# Binding a mixed apolar and charged surface on a TIGR00725 protein

The site on this bacterial TIGR00725 family protein posed a problem of mixed chemistry. Its helices presented aromatic and aliphatic side chains, interspersed with polar and charged ones, beside an acidic loop. A partner had to cover the apolar surface without stranding polar groups away from water.

Target sequence: MRKKQVVVIGSSDETGFNDEARAIGRFIADRGYVLITGGRGGIMEAASRGASERGGTVIGIVPGDGLDEANRFCSIVIPTGMGHARNAINVLAADVIVAIGGKAGTLSEIAYARIHCKPLICCLFAGGWSAAFPEAAIDDYQGAPVVTARDVEETCRHIEKLA

The starting design, an 80-residue helical minibinder: SRREAILEALSNYPDLTDEQLEVFIAMAQVVIKRAKKQGSDEETLKKILDALGADEFFEFVGMSEEEFIKIIKQILKLEQ

Here is the predicted structure of the unmutated complex.
Amino acid sequence: MRKKQVVVIGSSDETGFNDEARAIGRFIADRGYVLITGGRGGIMEAASRGASERGGTVIGIVPGDGLDEANRFCSIVIPTGMGHARNAINVLAADVIVAIGGKAGTLSEIAYARIHCKPLICCLFAGGWSAAFPEAAIDDYQGAPVVTARDVEETCRHIEKLA
Amino acid sequence: SRREAILEALSNYPDLTDEQLEVFIAMAQVVIKRAKKQGSDEETLKKILDALGADEFFEFVGMSEEEFIKIIKQILKLEQ
């Protein structure tokens, strides 16, 4: 049976929540789940670091065509050459998606998660579209669960329940 | 429903991808909810959009701020 796959999405240049993302990454690895990110910096790198330091499997699915595009904590790198279109692959790879902060790229991944009925955890503590999206979209949601998390502990409880 | 009203208002934008459409719907729903609390005049809507960092959204969906505001006002009028 394949391992459960947890996708973490967030801004590549956000550093204000690195400690939280790193702790979530450690939890993912400690549970024997595979961490998947877009392989770049910011939230993705912090989560990758947390999982890597616990010996977890970390997959970076990068938009370009080179193995060297990924942050140094990815144990497996998948270059796609697809640019922005790579976001769909990240979303499709998920058993559960954790959104931490984020800008327009994160909103597009959230939208794709709804299209493909992926369970979504919105980290309110990180602001950005992860915090803004639940303001209205939950009322119209007809697919898989969308839940909110106030802190790392609540995020991890949701991962364990939904994965 | 609000989703249905948004989809009808987008009938003049038939080339939107599924991803662009869902991004539009998410932005519109948040803006409408905030506008119902703060006001729906153009200046208030611009402040709401600025607070949401909407510049990248407009580029992604291929729509001007003015076009978006017009759509939002249309939806709010229908929901009276």

All structures, and every gain, loss or lack of change described here, were estimated by computation rather than measured. Each mutant was made from the best design so far and compared with it. Residues mentioned with numbers above 80 belong to the target, and the rest to the binder.

## 1. Glu22Met

Glu22Met left predicted affinity essentially unchanged. On binder helix 2, the glutamate had rested against the target's Ala111 and Ile115, and methionine also reached Arg114 and Tyr141. Elsewhere, the binder's Gln29 lost its hydrogen bond to Asp140, possibly offsetting the added packing. The swap was not kept.

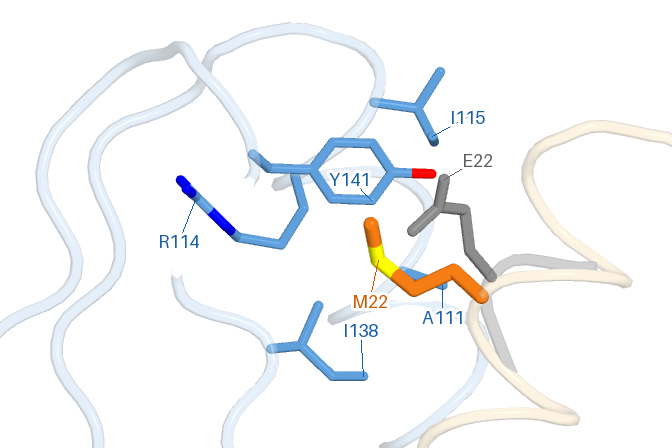
Glu22Met, with the old side chain in gray, the new one in orange, and target residues including Ala111, Arg114 and Ile115 in blue. The close-ups each come from a single predicted structure, whose polar contacts are dashed; the text goes by what most predictions agree on, which may be fewer bonds.

## 2. Asp18Leu and Arg34Lys

Together, Asp18Leu and Arg34Lys were expected to reduce affinity sharply. On helix 2, Asp18 had only grazed the target's Ile115, whereas Arg34 had formed a salt bridge with Glu135. The mutant could not be placed reliably on the target, and neither swap could be blamed alone.

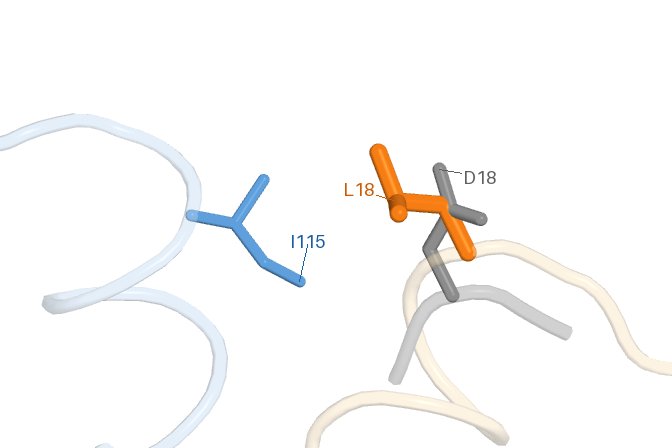
Asp18Leu beside the target's Ile115.

## 3. Glu22Phe and Glu56Ala

With Glu22Phe and Glu56Ala, the modelled interface neither improved nor deteriorated appreciably. Phenylalanine kept the contact with the target's Ala111 and exchanged Ile115 for Arg114, Phe133, Ile138 and Tyr141. On helix 4, alanine retained little of Glu56's packing against Ala104. The effects may have cancelled, or both may have been small. Neither swap was retained.

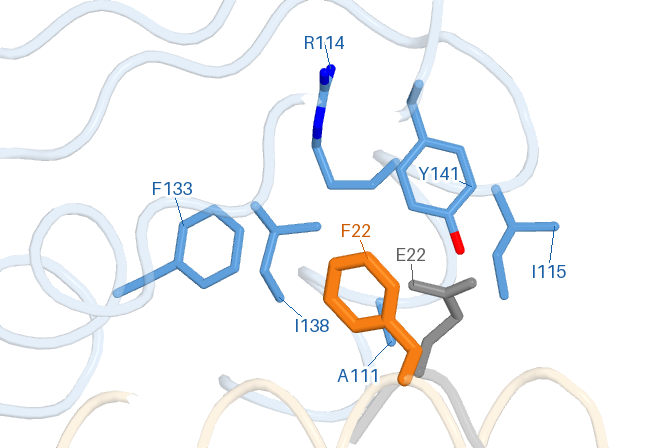
Glu22Phe among target residues including Ala111, Arg114, Phe133 and Tyr141.

## 4. Val30Ile

Predicted affinity decreased with Val30Ile. This helix 2 valine had touched the target's Trp129, Ala132 and Glu135, and isoleucine added Ala136. However, the binder's Leu52 lost its packing against Trp129, and Gln29 its hydrogen bond to Asp140. Even one extra carbon seemed enough to unsettle neighboring contacts.

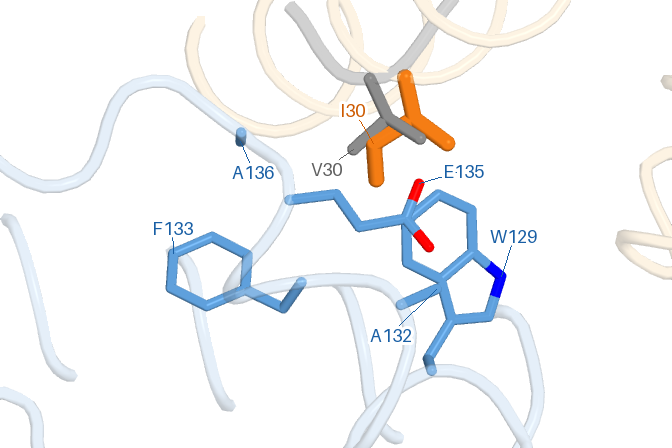
Val30Ile near the target's Trp129, Ala132, Glu135 and Ala136.

## 5. Leu52Ile

The Leu52Ile mutant was expected to be a much weaker binder. Leucine, on helix 3, had lain against the target's Trp129, but no dependable bound arrangement emerged with isoleucine. Because these isomers differ in branching, the position probably required a particular shape as well as hydrophobicity.

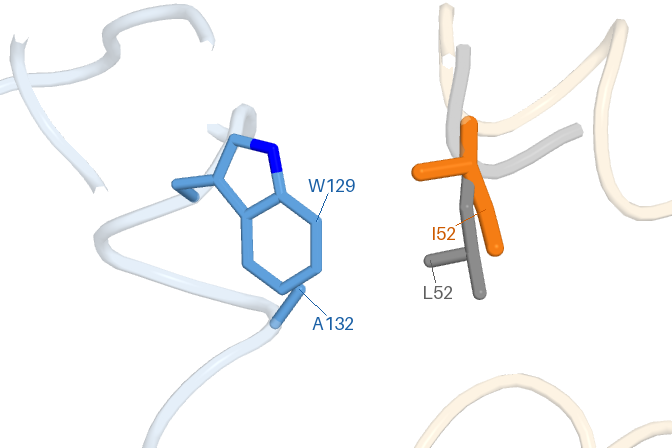
Leu52Ile beside the target's Trp129 and Ala132.

## 6. Glu22Arg

Glu22Arg caused a large decrease in predicted affinity. Glutamate had contacted the target's Ala111 and Ile115, while the arginine mutant's placement was uncertain. Repulsion from the nearby target Arg114 was a plausible cause, since uncharged methionine had been tolerated.

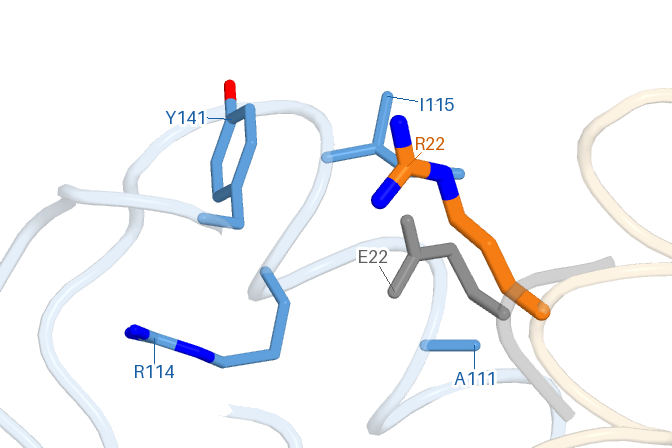
Glu22Arg near the target's Ala111, Arg114, Ile115 and Tyr141.

## 7. Asp18Tyr and Gln29Lys

On combining Asp18Tyr with Gln29Lys, the modelled interface deteriorated. Tyrosine settled against the target's Ile115, which aspartate had only brushed, but the binder's Glu22 lost contact with Ala111. Further along helix 2, lysine preserved glutamine's packing against Ala136 but gave up the hydrogen bond to Asp140 without forming a salt bridge. Either swap could have been responsible.

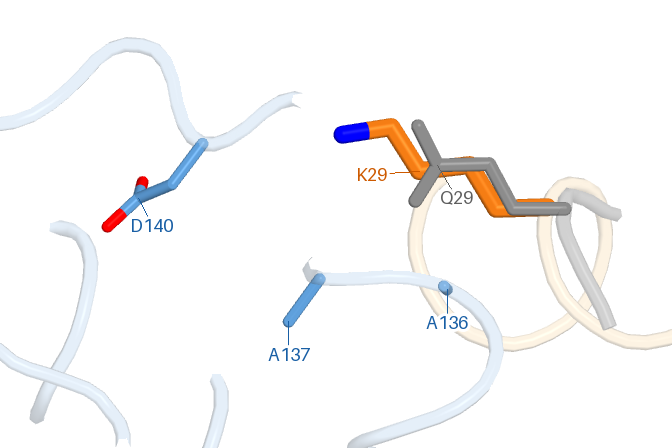
Gln29Lys beside the target's Ala136, Ala137 and Asp140.

## 8. Leu52Ser and Glu56Asn

The pair Leu52Ser and Glu56Asn was expected to reduce affinity greatly. The original side chains had met the target's Trp129 and Ala104, respectively, and the mutant yielded no trustworthy complex. Small, polar serine would presumably cover tryptophan poorly, although its effect was not isolated.

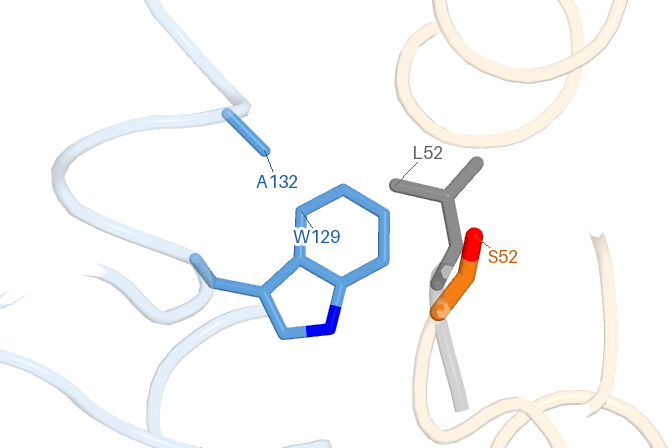
Leu52Ser near the target's Trp129 and Ala132.

## 9. Gln29Trp

Gln29Trp lowered predicted affinity. Glutamine had touched the target's Ala136 and hydrogen-bonded to Asp140. A bulky indole may have suited this acidic loop poorly, but the mutant's position was too uncertain to show its contacts. The starting sequence remained the best design so far.

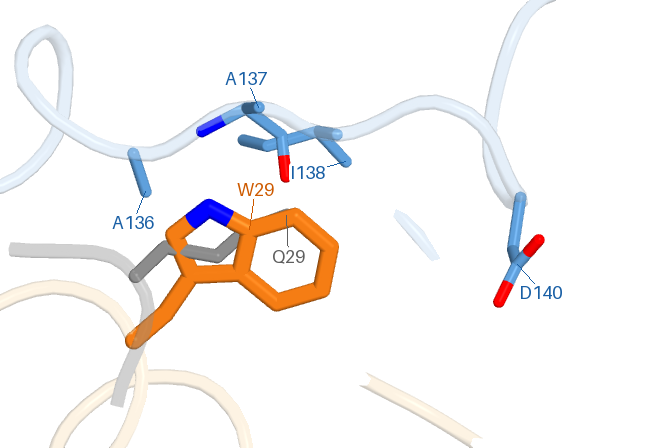
Gln29Trp beside the target's Ala136, Ala137, Ile138 and Asp140.

## 10. Val23Met

Val23Met was expected to enhance affinity greatly. On helix 2, methionine met the same target residues as valine, Leu107 and Ser108. Meanwhile, the binder's Glu19 gained a hydrogen bond to His84, and Glu56 lost contact with Ala104. The longer, flexible side chain probably filled the space better and may have helped seat the helix. This mutant became the best design so far.

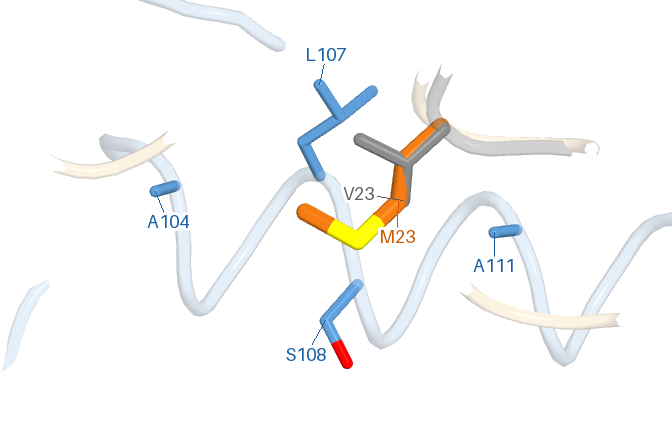
Val23Met among the target's Ala104, Leu107, Ser108 and Ala111.

## 11. Arg34Ser

Adding Arg34Ser to the Met23 design decreased predicted affinity. Arginine's salt bridge to the target's Glu135 vanished, and serine found no lasting partner. The binder's Leu52 also lost its packing and backbone hydrogen bond with Trp129, suggesting that the bridge helped steady this end of the interface.

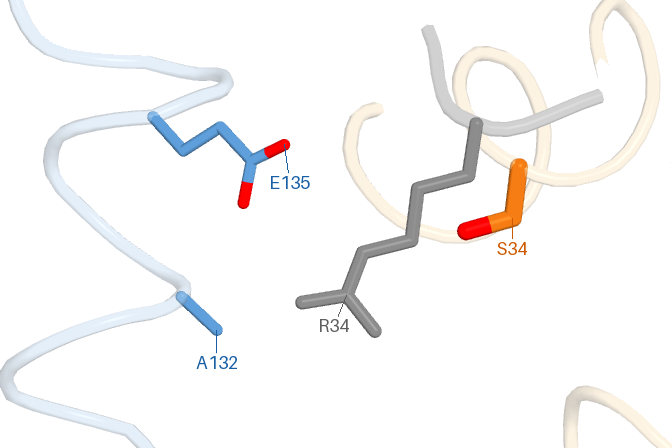
Arg34Ser near the target's Ala132 and Glu135.

## 12. Ala26Met and Val30Trp

The mutant carrying Ala26Met and Val30Trp was expected to be a weaker binder. In the middle of helix 2, alanine had touched the target's Phe133, and methionine additionally reached Leu107, Ile110, Ala111 and Arg114. Tryptophan added Glu135 to valine's partners, Trp129 and Ala132. Yet the binder's Gln29 left Ala136, and Leu52 lost its backbone hydrogen bond to Trp129. The combined bulk may have displaced useful interactions.

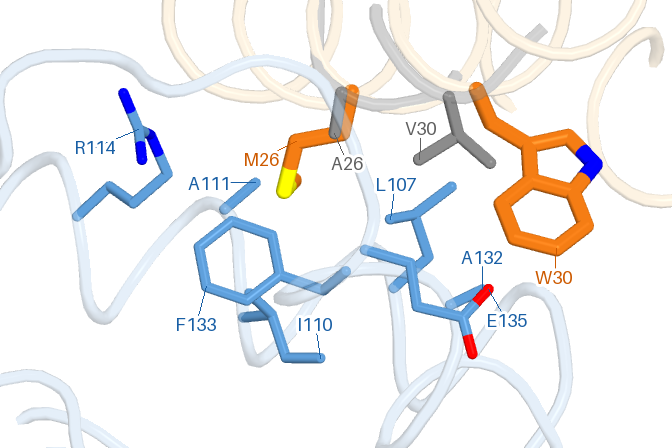
Ala26Met and Val30Trp with target residues including Leu107, Arg114, Phe133 and Glu135.

## 13. Met23Trp

With Met23Trp, the modelled interface deteriorated severely. Tryptophan retained the contacts with the target's Leu107 and Ser108 and spread onto His84 and Ala104, while the binder's Glu19 lost its hydrogen bonds to His84 and Ser108. The rigid ring apparently crowded a space that valine underfilled and methionine fitted.

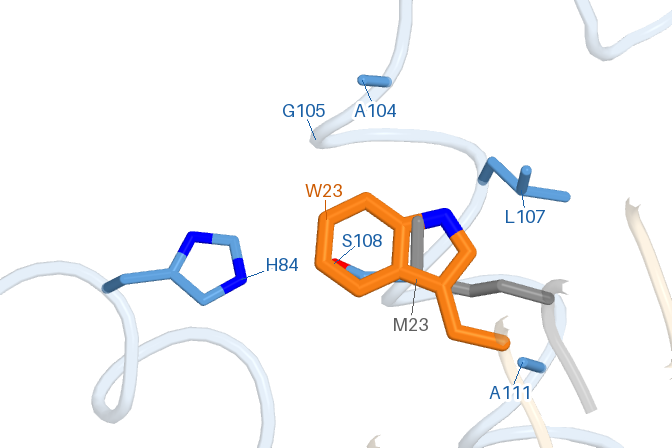
Met23Trp among target residues including His84, Ala104, Leu107 and Ser108.

## 14. Glu22Trp

Glu22Trp was expected to reduce affinity. Tryptophan kept glutamate's contacts with the target's Ala111 and Ile115 and added Arg114, Ile138 and Asp140. These contacts did not explain the decline. The design carrying only Val23Met remained the best so far.

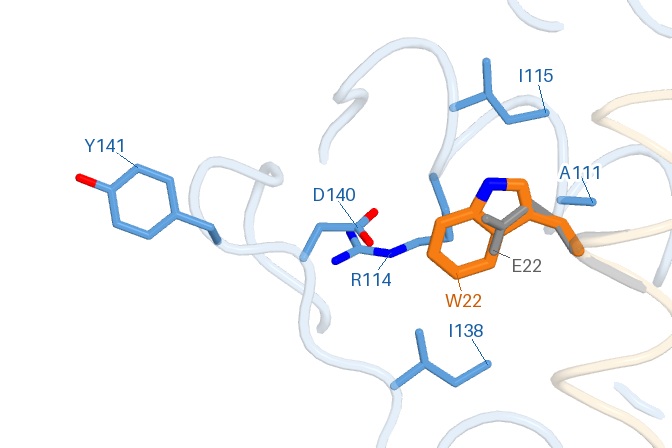
Glu22Trp near target residues including Arg114, Ile115, Ile138 and Asp140.

## 15. Gln29Lys and Phe60Met

When Gln29Lys was paired with Phe60Met, predicted affinity increased. In the Met23 design, Gln29 had simply rested against the target's Ala136. Lysine also reached Ala137 and formed salt bridges with Asp139 and Asp140. On helix 4, position 60 exchanged contact with His84 for Ala104. The binder's Arg3 gained a salt bridge to Asp140, while Lys33 lost packing against Glu135.

Charge pairing with the acidic loop offered a likely explanation, but neither swap was tested alone. The same lysine had formed no such bridges in mutant 7, so its value seemed to depend on context. Both swaps were carried forward.

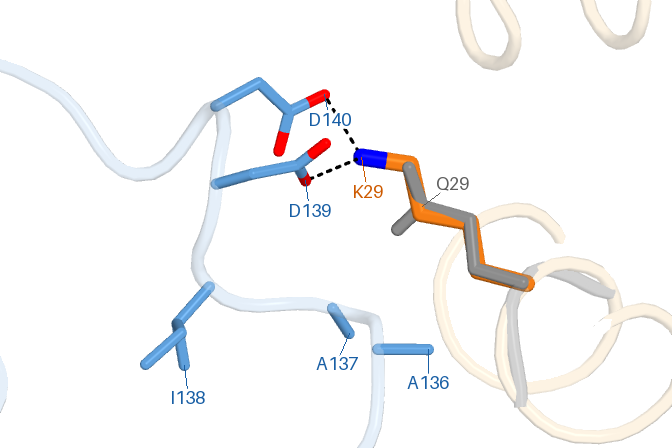
Gln29Lys beside the target loop from Ala136 to Asp140.

## 16. Ala51Ser and Ile72Val

Ala51Ser and Ile72Val made no appreciable difference to predicted affinity. Neither position, on helices 3 and 5 respectively, contacted the target consistently before or after, which fitted the neutral result. The swaps were not kept.

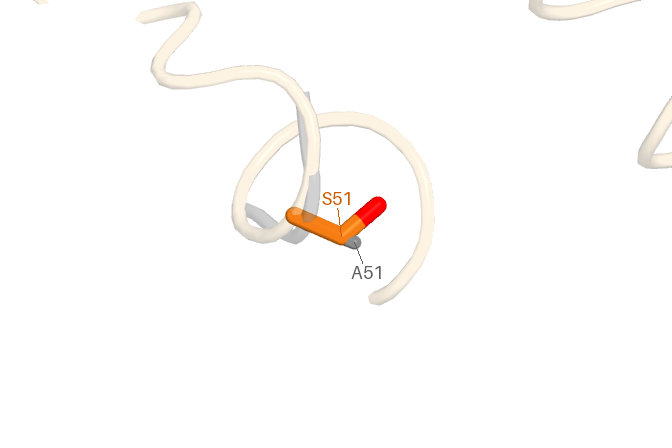
Ala51Ser, with no target residue close enough to be drawn.

## What the target favored

The best design overall was mutant 15, which carried Val23Met, Gln29Lys and Phe60Met. Its interface was modelled with confidence, and it was expected to be a much stronger binder than the starting design.

Final sequence: SRREAILEALSNYPDLTDEQLEMFIAMAKVVIKRAKKQGSDEETLKKILDALGADEFFEMVGMSEEEFIKIIKQILKLEQ

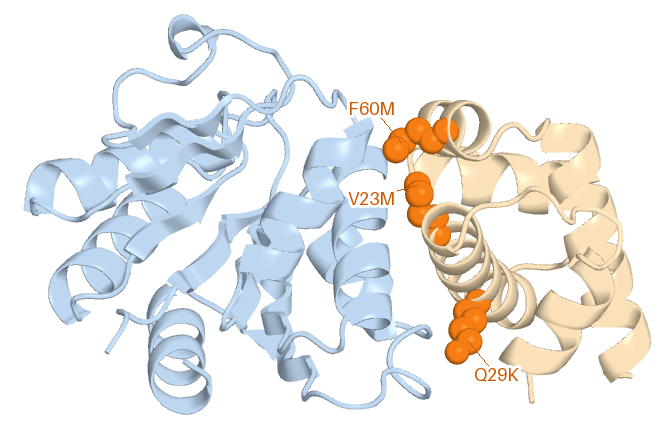
The final complex, with the target in pale blue, the binder in pale orange, and the Val23Met, Gln29Lys and Phe60Met side chains as orange spheres.

The predictions favored an interface carried by binder helix 2, with a closely fitted apolar center. Flexible Met23 against the target's Leu107 and Ser108 gave the clearest gain. Compact Ala26 lay against Phe133, while Met27, Val30 and, from helix 3, Leu52 gathered around Trp129. On helix 4, Glu56 and Met60 met Ala104.

Around that center, the predictions favored complementary polar groups. The binder's Glu19 hydrogen-bonded to His84, Ser108 and Tyr112, Arg34 paired with Glu135, and Lys29, in the presence of Met23 and Met60, engaged Asp139 and Asp140. Glu22 paired with Arg114, although methionine had been tolerated there in the starting design.

The changes to avoid, by these predictions, were arginine at binder position 22, tryptophan at 22, 23 or 29, added bulk at 30, and loss of Leu52 or Arg34. Touching more of the target was not enough, as the modelled interface appeared to depend on side chains that fitted without disturbing their neighbors.